The target is an acyl carrier protein from Bacteroidota, a small protein that carries growing fatty acid chains between enzymes. The site is a mostly helical surface with hydrophobic and charged residues, and the binder is a nanobody.

Target sequence: MNVEQFIRRFAEQFDETPTHDFTVDTRFKENDEWSSMTALSLIAMVDESYSVRLTGDDIRQSSTIKDIYDIVSAKIPNQQA

Starting nanobody: QVQLVESGGGLVQAGGSLRLSCAASGFTISSYAGAWYRQAPGKEREWVAAIDESGSKTRYADSVKGRFTISRDNAKNTVYLQMNSLKPEDTAVYYCNVNNLLGPGGGKEYWGQGTQVTVSA

Every structure and every gain or loss in binding is a computed prediction, with no measurement to confirm it. Residues are numbered sequentially along each chain, not by an antibody scheme.

The first mutant, Asn99Asp, changes a CDR3 residue that grazes target Leu40 and Gly56. It is expected to be a stronger binder and is carried forward. Asp99 forms a salt bridge with target Arg60, and this pairing of opposite charges probably explains the gain.

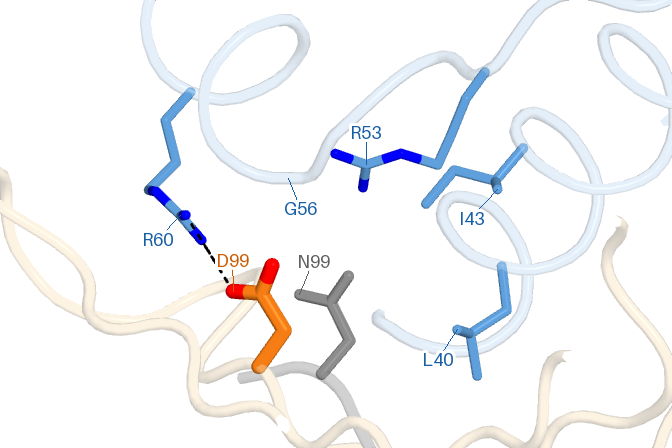
Asn99Asp, with the old side chain gray, the new one orange, and target residues including Leu40, Gly56 and Arg60 blue. Throughout, dashed lines are the polar contacts of just the one model drawn; only those that persist from model to model count as bonds in the text.

Next come Gly34Ala in CDR1 and Asn100Gln, Gly103Ser and Gly106Ile in CDR3. The glycines have no steady target contact, and Asn100 only brushes target Arg60. The set is predicted to be beneficial, and all four are kept. Gln100 makes a backbone hydrogen bond to target Arg60, Ser103 and Ile106 make light contacts nearby, and Ala34 makes none. No single mutation can be credited.

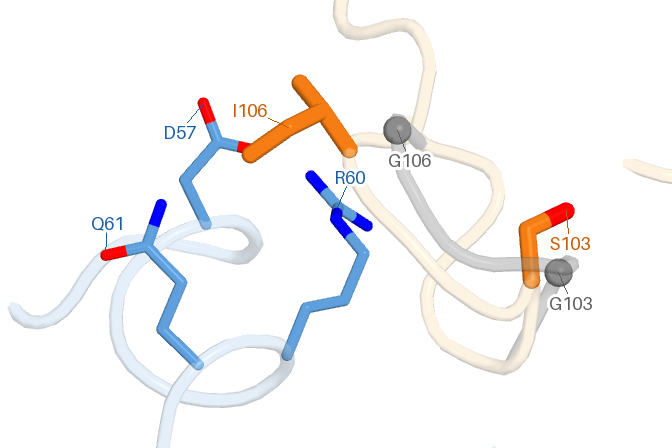
Gly106Ile and Gly103Ser beside target Asp57, Arg60 and Gln61.

Lys57Gly removes a CDR2 side chain that rests against target Met37. This is predicted to stabilize the complex, so it joins the best design so far. Gly57 hardly reaches Met37, and the contacts do not explain the improvement.

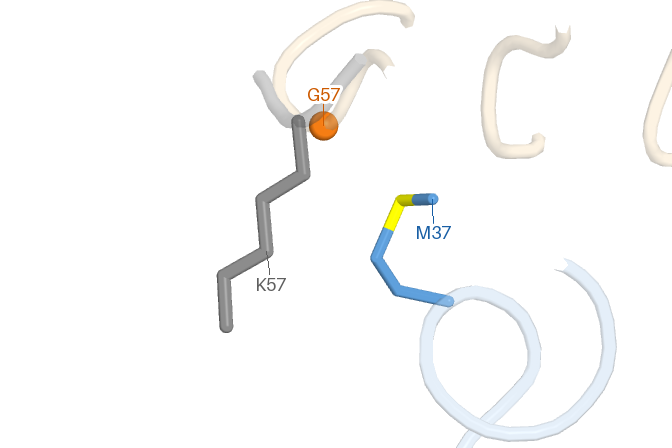
Lys57Gly beside target Met37.

Ala50Pro changes a CDR2 residue lying against target Leu40, while Gly107Asp changes a CDR3 residue with a backbone hydrogen bond to target Asp57. The mutant is expected to be a weaker binder and is dropped. Both contacts survive, but Asp107 puts a negative charge beside that of target Asp57. Repulsion is plausible, though the proline may also contribute.

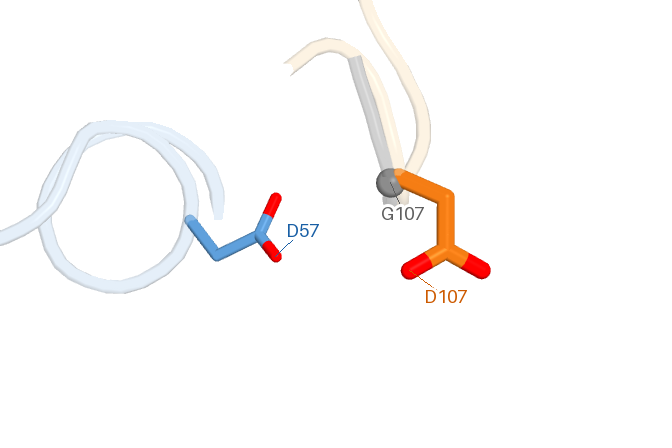
Gly107Asp beside target Asp57.

Another mutant combines Arg59Ser, Asp99Glu, Leu101Pro and Gly105Leu. In CDR2, Arg59 hydrogen bonds to target Gln13 and Ser41 and pairs with target Glu48. In CDR3, Asp99 and Gly105 engage target Arg60, and Leu101 covers target Ala39 and Leu40. The combination is predicted to be strongly deleterious and is discarded. No reliable binding pose emerges, and with so many contacts altered, the cause cannot be assigned.

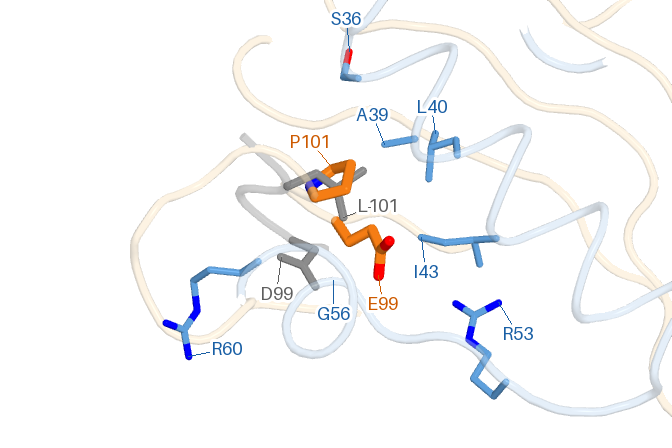
Leu101Pro and Asp99Glu with target residues including Ala39, Leu40 and Arg60.

Leu101Asp alone replaces the leucine that covers target Ala39 and Leu40. It is predicted to destabilize the complex greatly, so leucine stays. The nanobody can no longer be placed with confidence, probably because a charged group pays heavily to leave water for a hydrophobic patch.

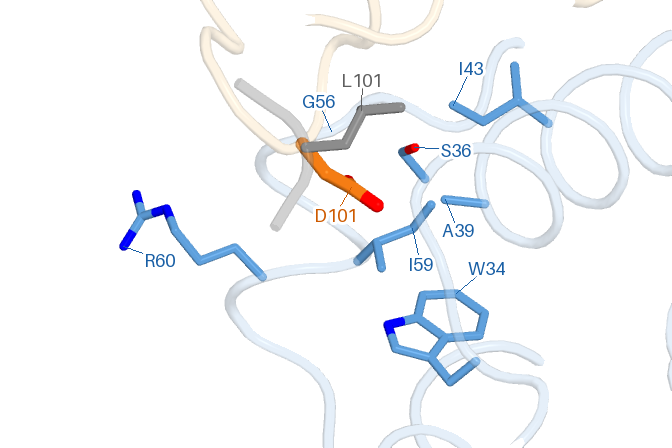
Leu101Asp with target residues including Ala39, Ile43 and Gly56.

Thr58Trp and Glu109Gln change a CDR2 residue that skims target Met37 and a CDR3 residue salt-bridged to target Arg53. The pair is predicted to be deleterious and is not kept. Trp58 still only skims Met37, while Gln109 loses the bridge. Binder Trp111 also loses its contact with target Arg53, and binder Arg59 its bridge to target Glu48. Lost charge pairing is a likely cause, although neither mutation is tested alone.

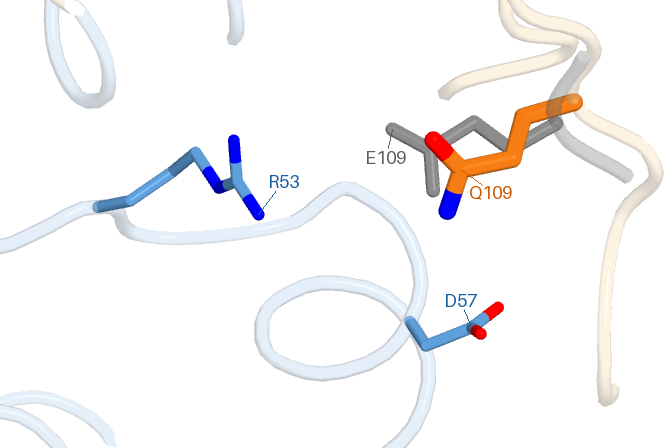
Glu109Gln with target Arg53 and Asp57.

Ile106Thr puts a smaller, polar residue where isoleucine lightly touches target Asp57. The change is predicted to be neutral, and Ile106 remains. Thr106 has no steady contact, suggesting that this side chain contributes little at this stage.

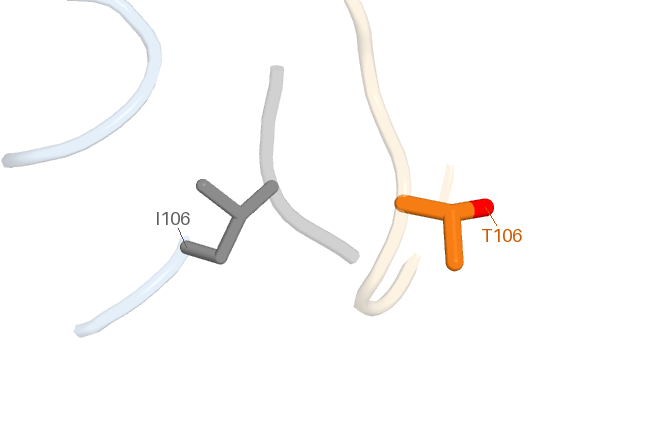
Ile106Thr, with the old binder laid onto the new pose and no target residue close enough to draw.

Ala33Ser adds a hydroxyl to a CDR1 residue seated against target Leu40. Binding is expected to be about as strong as before, and alanine is retained. Ser33 keeps the contact, presumably because it is nearly as small.

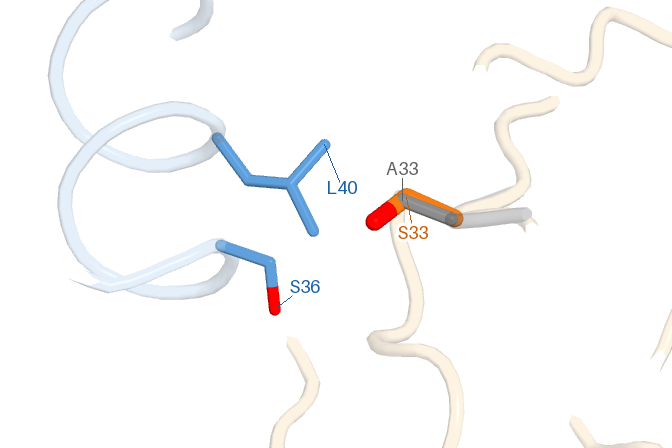
Ala33Ser with target Ser36 and Leu40.

Asp99Tyr and Gly107Ser replace, respectively, the salt bridge partner of target Arg60 and the glycine hydrogen bonded to target Asp57. This mutant is expected to be a much weaker binder and is set aside. It has no dependable pose. Losing the acid at binder position 99 is a reasonable suspect, but the serine cannot be cleared.

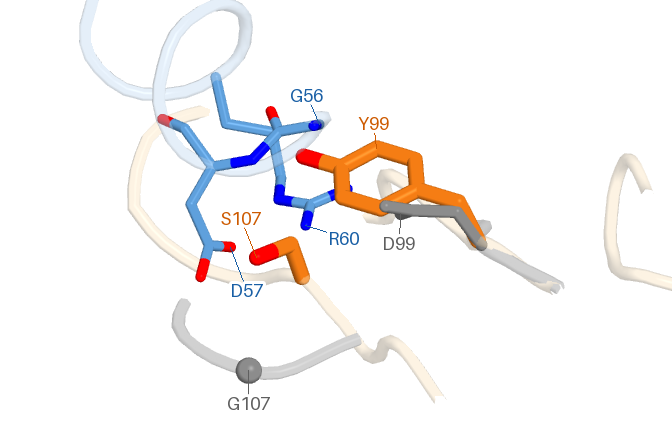
Asp99Tyr and Gly107Ser laid onto the earlier design's pose, with target Gly56, Asp57 and Arg60.

Ala33Tyr returns to the alanine against target Leu40, this time with an aromatic ring. It is predicted to be strongly deleterious and is dropped. Tyr33 still meets Leu40, but binder Trp47 loses its backbone hydrogen bond to target Asp47, and binder Arg59 its links to target Gln13 and Glu48. Since serine is tolerated, the likely problem is bulk that shifts the rest of the interface.

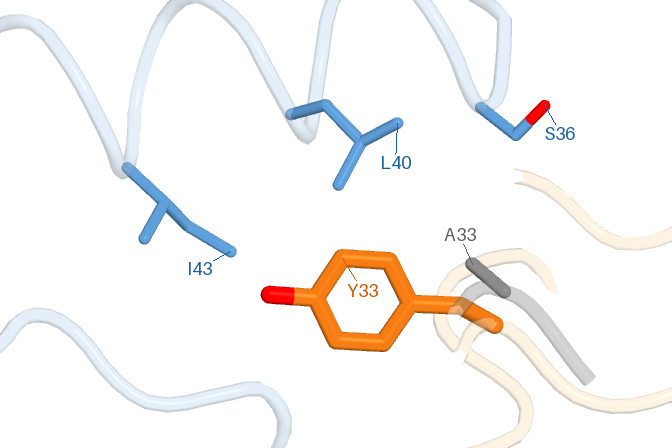
Ala33Tyr with target Ser36, Leu40 and Ile43.

In CDR3, Asn97Arg changes a residue grazing target Arg53, and Asp99Gly removes the side chain paired with target Arg60. Together they are predicted to destabilize the complex severely, and neither is kept. No trustworthy pose is found. Adding a positive charge and removing a negative one near two target arginines probably spoils the charge match.

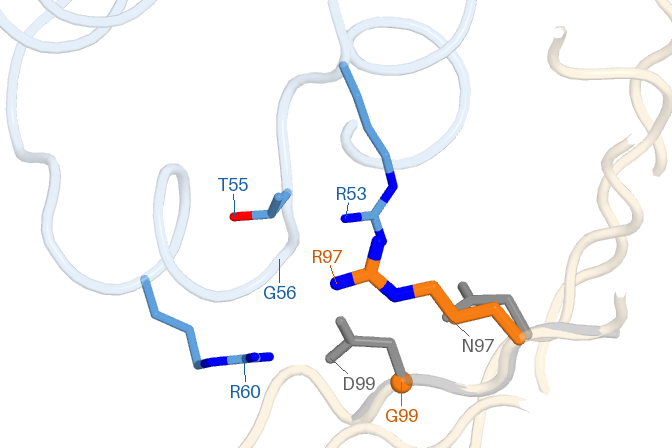
Asn97Arg and Asp99Gly laid onto the earlier design's pose, with target residues including Arg53 and Arg60.

Leu102Ser and Gly105Glu also lie in CDR3, where Leu102 rests on target Trp34, Ser35 and Ser36, and Gly105 makes a backbone hydrogen bond to target Arg60. Expected to be a stronger binder, this mutant becomes the best design so far. Ser102 only brushes target Ser36, but Glu105 keeps the backbone bond to Arg60 and binder Ser103 gains another. The loop may fit the arginine better, helped by the added negative charge, though the two mutations' effects cannot be separated.

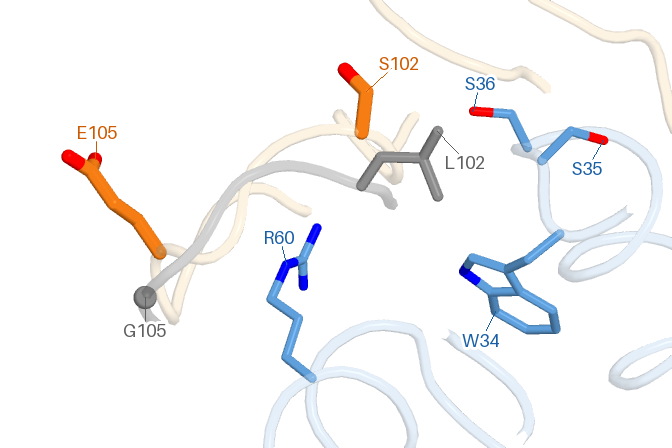
Leu102Ser and Gly105Glu with target Trp34, Ser35, Ser36 and Arg60.

Gln100Leu, Glu105Gly, Ile106Gly and Lys108Leu alter the same loop. Gln100 and Glu105 have backbone bonds to target Arg60, Ile106 now lies against target Asp57 and Gln61, and Lys108 skims target Asp57 and Arg60. The set is predicted to be highly deleterious and is discarded. With no reliable pose to inspect, a disturbed loop shape around Arg60 is only a possible explanation.

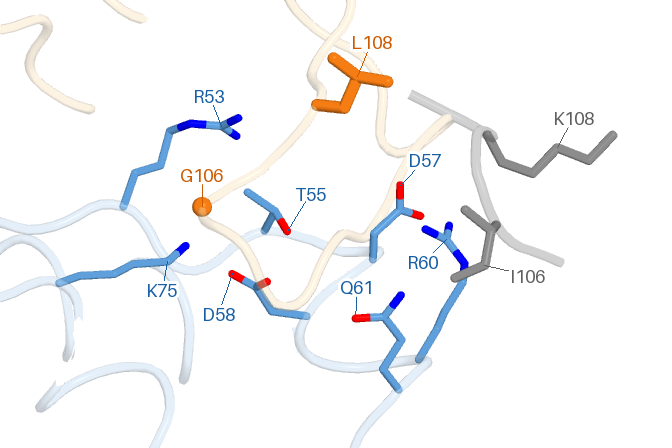
Ile106Gly and Lys108Leu laid onto the earlier design's pose, with target residues including Asp57, Arg60 and Gln61.

Asp99Gln exchanges the acid bridged to target Arg60 for a longer, uncharged amide. The result is expected to be a far weaker binder, so aspartate stays. Gln99 hydrogen bonds to the backbone of target Gly56 instead, and binder Ile106 loses its packing. This single mutation gives the clearest support for the salt bridge's importance, since a neutral hydrogen bond appears unable to replace it.

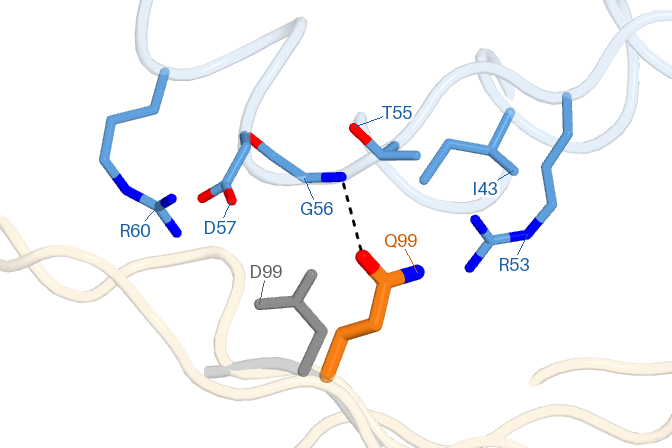
Asp99Gln with target residues including Gly56, Asp57 and Arg60.

Gly57Trp and Ser103Arg enlarge a glycine that hardly reaches target Met37 and a serine with a backbone bond to target Arg60. The pair is predicted to destabilize the complex greatly and is not kept. Trp57 spreads over target Met37, Leu40 and Ser41, but binder residues 103 and 105 lose their bonds to Arg60, and Ile106 loses its packing. Repulsion between the arginines or crowding by the tryptophan may outweigh the added contact.

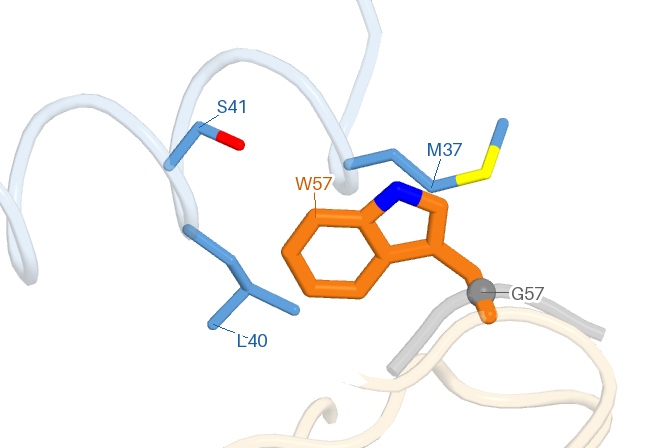
Gly57Trp with target Met37, Leu40 and Ser41.

The best design overall carries Gly34Ala, Lys57Gly, Asn99Asp, Asn100Gln, Leu102Ser, Gly103Ser, Gly105Glu and Gly106Ile. It is expected to be a far stronger binder than the starting nanobody, with moderate confidence in its modelled interface.

Final sequence: QVQLVESGGGLVQAGGSLRLSCAASGFTISSYAAAWYRQAPGKEREWVAAIDESGSGTRYADSVKGRFTISRDNAKNTVYLQMNSLKPEDTAVYYCNVDQLSSPEIGKEYWGQGTQVTVSA

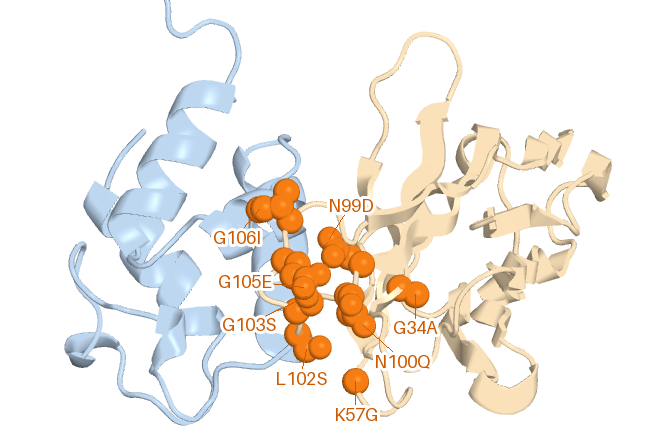
The final complex, with the target pale blue, the binder pale orange and the side chains that differ from the start as orange spheres.

Against this target, the predictions favor a binder that complements the site's charges and covers its hydrophobic patch. Target Arg60 is best met by aspartate at binder position 99, supported by backbone hydrogen bonds from positions 100, 103 and 105. The favored design also keeps an acid at 109 for target Arg53, and an arginine at 59 for target Gln13, Ser41 and Glu48. Around target Leu40, it has a hydrophobic leucine at 101 and small residues at 33 and 50, with glycine at nearby 57. Its framework aromatics Tyr37, Trp47 and Trp111 add packing, though none is tested by mutation. The predictions argue against losing the acid at 99, putting an acid at 101 or adding bulk at 33, and, less certainly, against placing like charges beside target Arg53, Asp57 or Arg60.